# Designing an antibody Fv against a cyanobacterial nucleotidyltransferase domain

The target is a nucleotidyltransferase domain-containing protein from Cyanophyceae, or possibly one domain of it: MTSAAAPPIEQRLQRMAAVIRQRIPAAEVRLFGSRARGTAGPKSDIDLLITAPDAWLEGHHRFEVLNQLWDELAQADVSLDLLLYSQQECVERRHWRSHVIGRAYREGRLLDGAL

The starting Fv is: VH: EVQLVESGGGLVQPGGSLRLSCAASGFVILNRAMNWVRQAPGKGLEWVGEIQRRRDGGTTHYAESVKGRFTISRDDSKNSLYLQMNSLKTEDTAVYYCARSLQGPGYIASRYGVIDPWGQGTTVTVSS VL: DIVMTQTPLSLSVTPGQPASISCKSSQSLLNDDGYTYLNWVLQKPGQSPQRLIYEVSYRFSGVPDRFSGSGSGTDFTLKISRVEAEDVGVYYCMQNLDLLTFGQGTKLEIK

The predicted pose of the binder on its target:
């Protein structure tokens, strides 16, 4: 019945950000959703916006990278949502009222990946 | 490595029932939409149905040929997918594959992409 | 349902020669998001289906560059520039815009 040594949720989030940055150098990782708003319970989803450098995306296939990250970051106990956009796309849409990028910028916070 | 393993196939008479299982390893199905696809002997691939992630409502969709007779379910804690088949007909005879949907890019992630991986299949034979 | 129609249903190719498979959909597979929901799947003899190409023209990792996809709207083509013995099998186009449907399959054989 005892759960062995699961890290606190913040340490888990920062570890996830570190993994993302290892795969996508210079990526920004922004937490959004209920965990960023401060309304989360223990089972609340983890929602991450990944902003990849435009230059990096020119050399990589975004679909394959995204699906690799889905597998690498998967949590058995909590649903995950990963969004991967370019710097250009984020600049264009960060102020849009009905776009997920806009929502992530209004309510979200950056994860620096420090452990 | 990412794998899907189906089980529960066998011989059943018309009008009978059978339950297929699919065990996932190397990935967590909690974050994935899952599919069943079948292939009748000597025929092409036919999509049977899907189940969305629990986060997306766990909604199921079915091909018209099986609607009302087949039910897809998932048990995320057991990393498993199921297909309950009732009122079986001879035309349901096929190899049944479990299959994972990949996530689509960016904002359209709710529209699941291509299927990868596929399981090895389990054979269902509906015969008198 | 979106109907996917492949031609030919069977073809036999001398090793080293090109092959071309056509796939037509009953409606456009281009969505408002700019994504075209057309994929190709290969089933080698005695094996489960496997991924080949997504969004018309993008090869999955590990797929040889002799495979290429093209097309738009309702008309799509898979080409193999130089057929090899390992390419034998059944090729399916598949749409995932509205549920999922497969073409009938095209059986590729070596002559």
């Amino acid at each position: 019945m005892t759960s062995a040594a699961a890290p606190p949720i913040e340490q888990r989030l920062q570890r996830m950000a570190a993994v993302i940055r290892q795969r996508i150098p210079a990526a920004e990782v922004r937490l959004f959703g209920s965990r960023a708003r401060g309304t989360a319970g223990p089972k609340s989803d983890i929602d991450l916006l990944i902003t990849a450098p435009d230059a990096w995306l020119e050399g990589h296939h975004r679909f394959e990278v995204l699906n690799q990250l889905w597998d690498e970051l998967a949590q058995a106990d909590v649903s995950l949502d990963l969004l991967l956009y370019s710097q250009q796309e984020c600049v264009e849409r960060r102020h849009w009222r009905s776009h997920v990028i806009g929502r992530a910028y209004r309510e979200g916070r950056l994860l620096d990946g420090a452990l | 490595e990412v794998q899907l393993v189906e089980s529960g196939g066998g011989l059943v008479q018309p009008g009978g029932s059978l339950r297929l299982s699919c065990a996932a390893s190397g990935f967590v199905i909690l974050n994935r939409a899952m599919n069943w696809v079948r292939q009748a002997p000597g025929k092409g691939l036919e999509w049977v149905g899907e189940i969305q992630r629990r986060r997306d409502g766990g909604t199921t969709h079915y091909a018209e040929s099986v609607k009302g007779r087949f039910t897809i379910s998932r048990d995320d804690s057991k990393n498993s997918l199921y297909l309950q088949m009732n009122s079986l007909k001879t035309e349901d005879t096929a190899v049944y594959y479990c299959a994972r949907s990949l996530q689509g890019p960016g904002y359209i992630a709710s529209r699941y992409g291509v299927i990868d991986p596929w399981g090895q299949g389990t054979t269902v034979t509906v015969s008198s | 349902d979106i109907v996917m129609t492949q031609t030919p249903l069977s073809l036999s190719v001398t090793p080293g020669q090109p092959a071309s498979i056509s796939c037509k959909s009953s409606q456009s597979l281009l969505n408002d998001d700019g994504y075209t929901y057309l994929n190709w799947v290969l089933q080698k003899p005695g094996q489960s289906p496997q991924r080949l190409i997504y969004e018309v023209s993008y090869r999955f990792s590990g797929v040889p560059d002799r495979f290429s996809g093209s097309g738009s709207g309702t008309d799509f083509t898979l080409k193999i520039s130089r057929v090899e013995a390992e390419d034998v099998g059944v090729y399916y186009c598949m749409q995932n815009l509205d549920l999922l449907t497969f073409g009938q399959g095209t059986k590729l054989e070596i002559k």

The site spans a helical face bearing target Phe63, Asn67, Trp70 and Asp71, a loop from Ala74 to Ser79, and a strand from Leu80 to Tyr85. Target Asp45, Asp47 and Asp81 form an acidic patch. The heavy chain makes most of the contacts, while the light chain meets target Phe63 and Glu64.

All structures and all effects on binding are computed, not measured. Numbering is sequential along each chain. Each candidate is made from, and compared with, the parent sequence, meaning the best design so far.

## The helical face and the loops around it

The first candidate is heavy-chain R32F. The arginine hydrogen-bonds to the side chain and backbone of target Asn67, rests against Trp70 and forms a salt bridge with Asp71. Predicted affinity falls. Phenylalanine retains only the Trp70 contact, suggesting that ring packing cannot make up for the lost polar bonds.

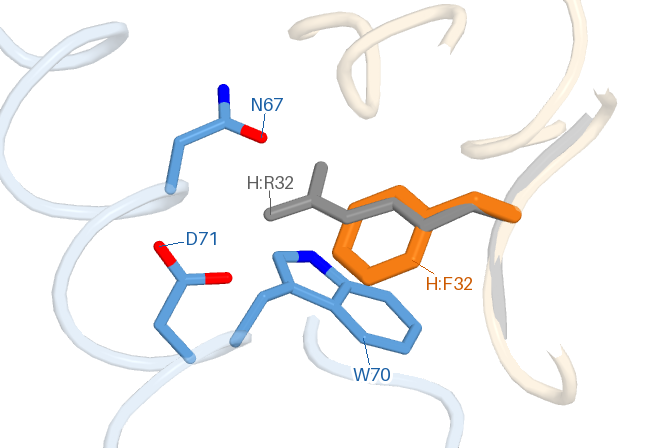
Heavy-chain R32F, with the old side chain in gray, the new one in orange, and target Asn67, Trp70 and Asp71 in blue. Here and below, any dashes link polar atoms that lie close in one sampled model; the description keeps to bonds found in a majority of the models.

Heavy-chain A109G removes a methyl group from a CDR-H3 residue with no stable target contact. The candidate scores above the parent sequence and takes its place. Glycine makes no lasting contact either, so the contacts do not explain the gain, though a more flexible backbone might help the loop settle.

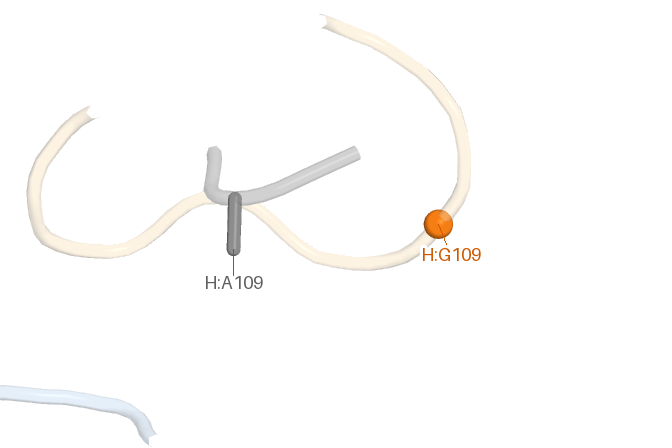
Heavy-chain A109G, with the old binder overlaid on the new pose and no target residue near enough to draw.

Next comes heavy-chain R32W + light-chain R59N. The heavy-chain arginine engages target Asn67, Trp70 and Asp71, whereas the light-chain one only grazes Glu64. By the model, this candidate is far less likely to bind. Tryptophan lies against target Asn67 and Trp70 without the polar bonds, and the new asparagine still grazes Glu64. The heavy-chain replacement is the likelier cause, although it is not isolated.

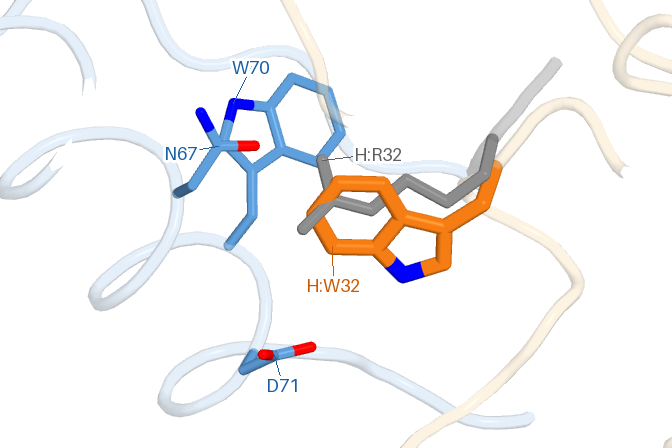
Heavy-chain R32W beside target Asn67, Trp70 and Asp71.

Heavy-chain L30S + R32F changes the same helix-facing arginine along with a CDR-H1 leucine that sits against target Val78 and Ser79. Predicted affinity falls sharply. The complex cannot be placed reliably, so the new contacts are unknown. Plausibly, CDR-H1 loses its hold on the helix and the loop at once.

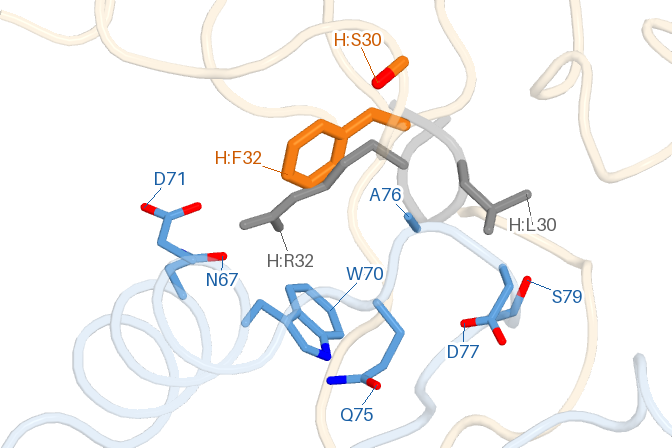
Heavy-chain L30S + R32F with target Asn67, Trp70, Asp71, Gln75, Ala76, Asp77 and Ser79.

## The strand and the loop leading into it

In heavy-chain D56E + P105N, the CDR-H2 aspartate has no regular partner, and the CDR-H3 proline leans on target Phe63. The pair is predicted to improve binding and is carried forward. Heavy-chain Glu56 also lacks a partner, but Asn105 lies along target Leu83, Leu84 and Tyr85 and hydrogen-bonds to the Leu84 backbone. An amide suits exposed strand backbone, which probably explains the gain, even though heavy-chain Arg53 loses its bond to target Leu80.

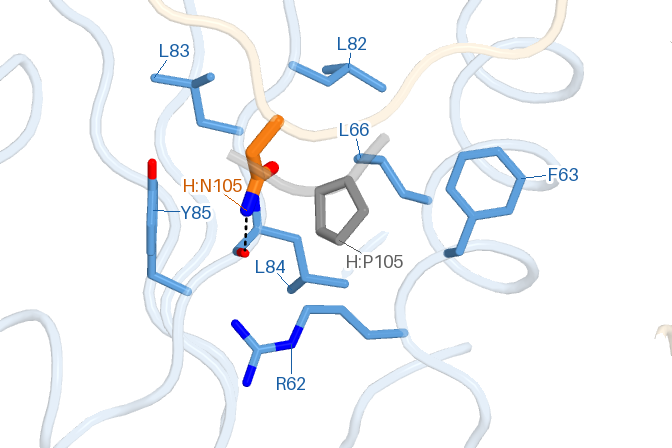
Heavy-chain P105N among target Arg62, Phe63, Leu66 and Leu82 to Tyr85.

Heavy-chain L30S + V114A shortens the leucine that covers target Val78 and Ser79 and the valine that meets Phe63. It scores far below the parent sequence. Serine has no consistent contact, alanine hardly reaches target Phe63, and heavy-chain Asn31 shifts its hydrogen bond from the backbone of target Leu80 to that of Gln75. Lost hydrophobic packing at either position could be responsible.

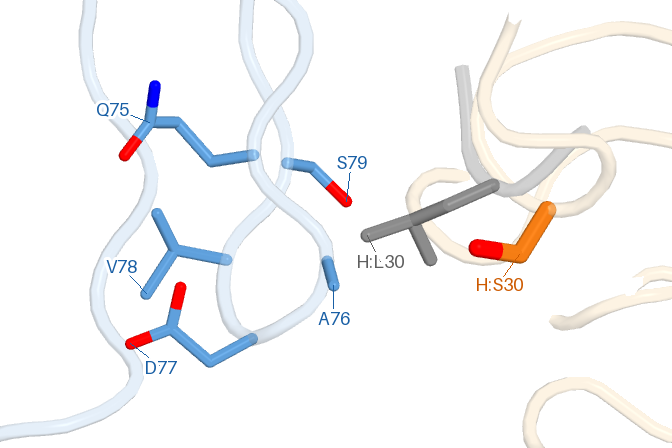
Heavy-chain L30S beside the target loop from Gln75 to Ser79.

Heavy-chain R32F + N105P replaces the arginine bonded to target Asn67 and Asp71 and the asparagine bonded to Leu84. This is predicted to be very harmful. Phenylalanine merely skims the helix, and proline only brushes target Arg62, Leu66, Leu83 and Leu84. Neither side chain can donate a hydrogen bond, which likely loosens the grip on helix and strand alike.

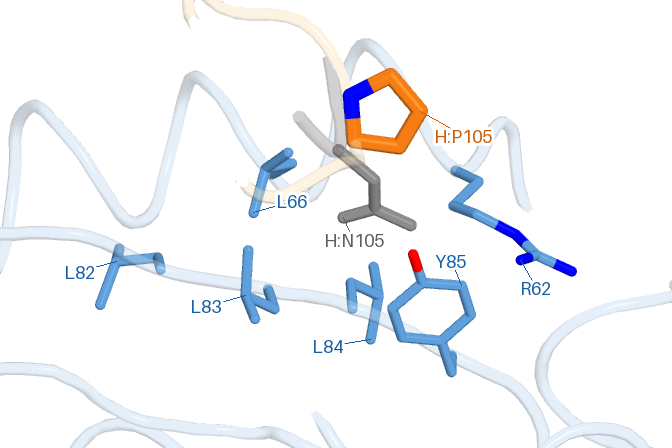
Heavy-chain N105P with target Arg62, Leu66 and Leu82 to Tyr85.

## Between helix and strand

Heavy-chain G104K + S110V enlarges two CDR-H3 residues: a glycine in faint contact with target Phe63 and Leu66, and a serine with no settled contact. Predicted affinity rises, and this becomes the parent sequence. Lysine now rests on target Phe63 and valine on Trp70. Heavy-chain Gly106 gains a backbone hydrogen bond to target Tyr85, heavy-chain Tyr107 reaches target Trp96, and heavy-chain Arg53 regains its bond to target Leu80. Covering aromatic rings with aliphatic carbon probably helps, but neither replacement can be credited alone.

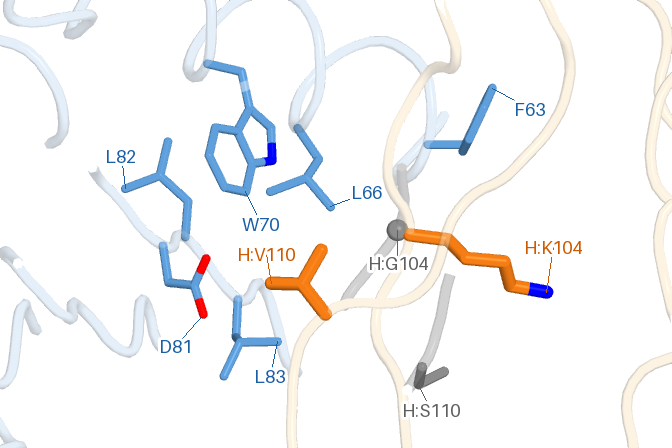
Heavy-chain G104K + S110V, with the old binder overlaid on the new pose, near target Phe63, Leu66, Trp70 and Asp81 to Leu83.

Heavy-chain R53I + N105F exchanges two strand-facing residues. The arginine bonds to the target Leu80 backbone and pairs with Asp81, while the asparagine bonds to Leu84. The candidate is predicted to impair binding severely. Isoleucine finds no steady partner, phenylalanine turns to target Leu66, and CDR-H1 loses contacts from Val78 to Leu80. Nonpolar side chains at both positions presumably leave the strand's polar groups unsatisfied.

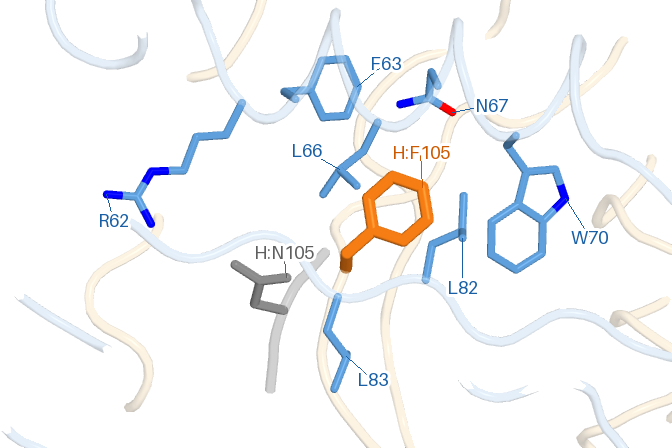
Heavy-chain N105F among target Arg62, Phe63, Leu66, Asn67, Trp70, Leu82 and Leu83.

## Target Asn67, Trp70 and Asp71

Heavy-chain R32F is now made alone in the current parent sequence, where the arginine still contacts target Asn67, Trp70 and Asp71. Predicted affinity falls steeply, and no trustworthy pose emerges. The added CDR-H3 contacts apparently cannot stand in for this arginine.

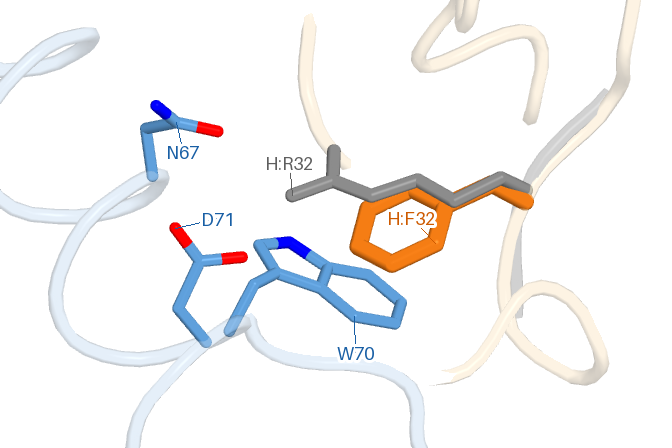
Heavy-chain R32F with target Asn67, Trp70 and Asp71.

Heavy-chain R32Y offers the arginine's same partners a ring bearing a hydroxyl. It scores far below the parent sequence. The pose is too uncertain to read contacts from, but a neutral, rigid phenol seems a poor substitute for a charged group that can reach both target Asn67 and Asp71.

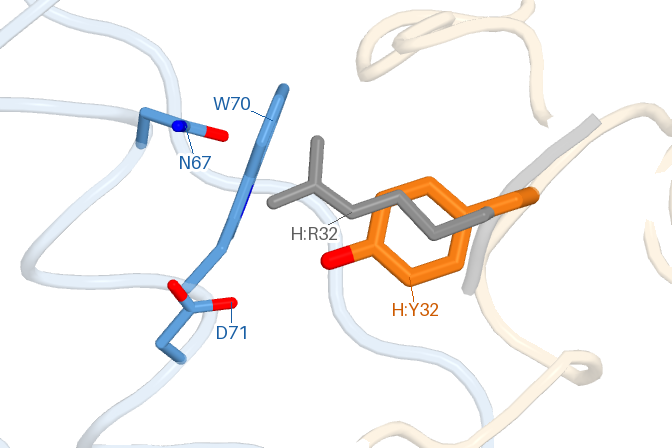
Heavy-chain R32Y with target Asn67, Trp70 and Asp71.

Heavy-chain R32F + K104G removes that arginine from the helical face together with the lysine lying on target Phe63. By the model, binding becomes much less likely. Phenylalanine keeps only target Trp70, glycine scarcely meets Phe63 and Leu66, and CDR-H3 loses its backbone bond to Tyr85 and its contact with Trp96. Since R32F alone is predicted to be very harmful, the lysine's share is unclear.

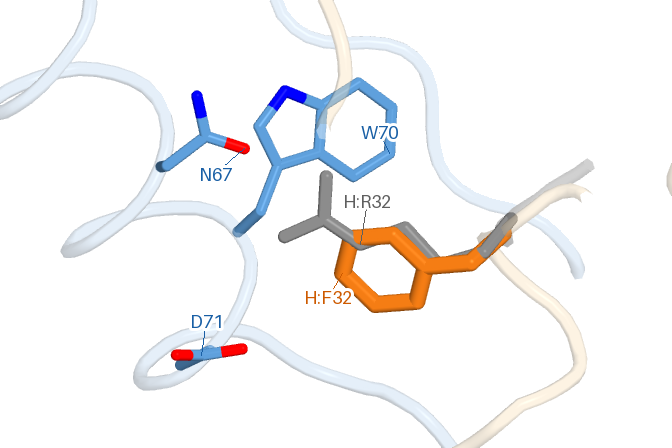
Heavy-chain R32F next to target Asn67, Trp70 and Asp71.

## From target Ala74 to Tyr85

In heavy-chain L30S + Q103L, the original leucine covers target Val78 and Ser79, and the glutamine lies on Trp70 while its backbone bonds to Asn67. Predicted affinity falls a long way. Heavy-chain Leu103 preserves the glutamine's contacts, but Ser30 makes none that last, and Asn31 lets go of target Trp70 and Leu80. This points to heavy-chain Leu30 as a brace for its neighbor, although L30S is never tested alone.

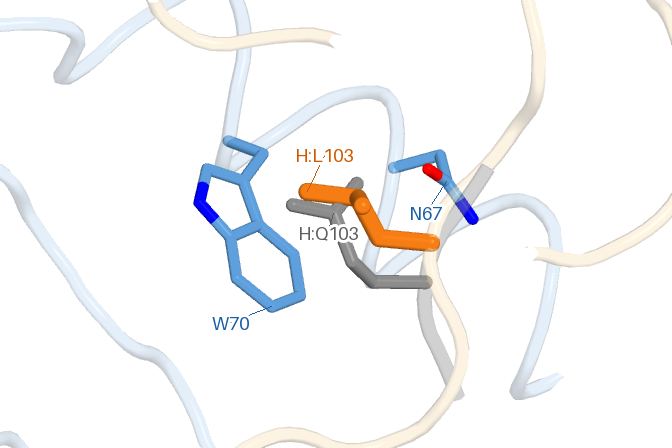
Heavy-chain Q103L beside target Asn67 and Trp70.

Heavy-chain V28T + N105P alters the valine touching target Ala74 and the asparagine running along Leu83 to Tyr85. The pair is predicted to impair binding. Threonine only brushes target Ala74 and Gln75, while proline settles on Arg62, Phe63 and Leu66. Heavy-chain Tyr107 also loses target Trp96, Ser98 and its backbone bond with Val100. Withdrawal of CDR-H3 from the strand is a likely cause, and poorer packing at target Ala74 may contribute.

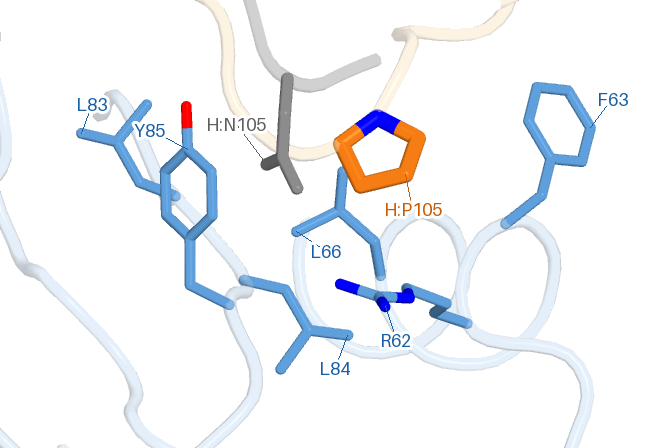
Heavy-chain N105P with target Arg62, Phe63, Leu66 and Leu83 to Tyr85.

Heavy-chain N31Q + N105H replaces two asparagines. The first touches target Trp70 and bonds to the Leu80 backbone, and the second bonds to the Leu84 backbone. Predicted affinity is about unchanged, and the parent sequence stays. Glutamine keeps the target Leu80 bond and adds bonds to the backbones of Gln75 and Val78. Histidine sits against target Asp81 and Leu83 without the Leu84 bond. Gains on the loop may offset losses on the strand.

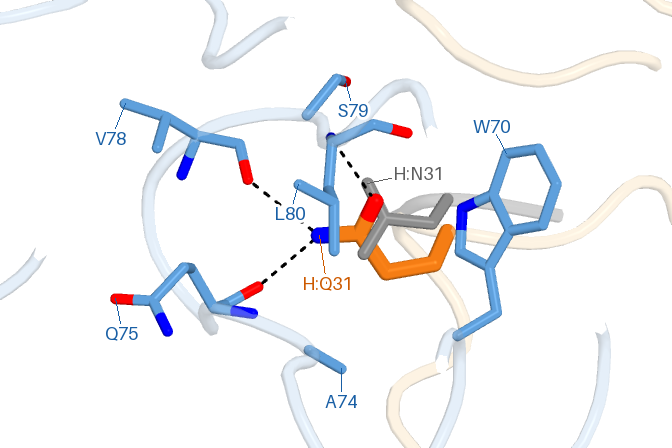
Heavy-chain N31Q with target Trp70, Ala74, Gln75 and Val78 to Leu80.

Heavy-chain N31D + N105L changes the same partners of target Leu80 and Leu84. It scores below the parent sequence. Aspartate hydrogen-bonds to target Ser79 and the Leu80 backbone, while leucine contacts Trp70, Asp81 and Leu83. CDR-H3 loses its bonds to target Leu84, Tyr85 and Val100. That loss may explain the result, as may a new negative charge near an acidic surface.

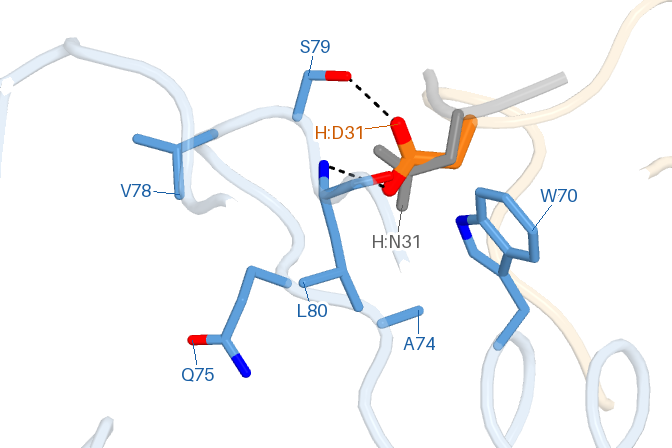
Heavy-chain N31D with target Trp70, Ala74, Gln75 and Val78 to Leu80.

## The whole interface

The best design carries heavy-chain D56E + G104K + P105N + A109G + S110V. By the model, it is far more likely to bind than the starting Fv, and its interface is predicted with confidence.

Its sequence is: VH: EVQLVESGGGLVQPGGSLRLSCAASGFVILNRAMNWVRQAPGKGLEWVGEIQRRREGGTTHYAESVKGRFTISRDDSKNSLYLQMNSLKTEDTAVYYCARSLQKNGYIGVRYGVIDPWGQGTTVTVSS VL: DIVMTQTPLSLSVTPGQPASISCKSSQSLLNDDGYTYLNWVLQKPGQSPQRLIYEVSYRFSGVPDRFSGSGSGTDFTLKISRVEAEDVGVYYCMQNLDLLTFGQGTKLEIK

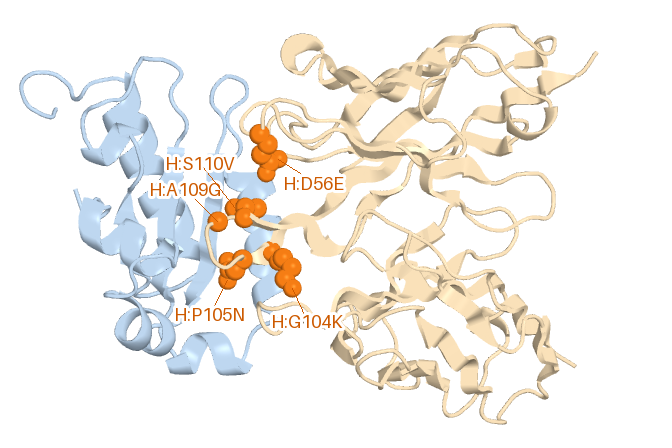
The final complex, with the target in pale blue, the binder in pale orange, and side chains that differ from the start as orange spheres.

On the helix, the predictions favor arginine at heavy-chain position 32, linking target Asn67, Trp70 and Asp71, with heavy-chain Arg100 also pairing with that aspartate. They favor covering the target's aromatic rings as well. Target Phe63 is met by heavy-chain Leu102, Lys104 and Val114 and light-chain Tyr54 and Phe60, and target Trp70 by heavy-chain Gln103 and Val110.

Along the loop and strand, the favored heavy-chain pattern is hydrophobic packing from Val28 and Leu30, amides at positions 31 and 105 that bond to target backbone, and Arg53 and Arg55 facing the acidic patch. Glycine is preferred to alanine at heavy-chain position 109. Apart from positions 32 and 109, these preferences rest on paired replacements or on modelled contacts alone.

In the heavy chain, the predictions argue against an aromatic residue at position 32, serine at 30, and trading the strand-binding polar groups at 53 and 105 for nonpolar side chains.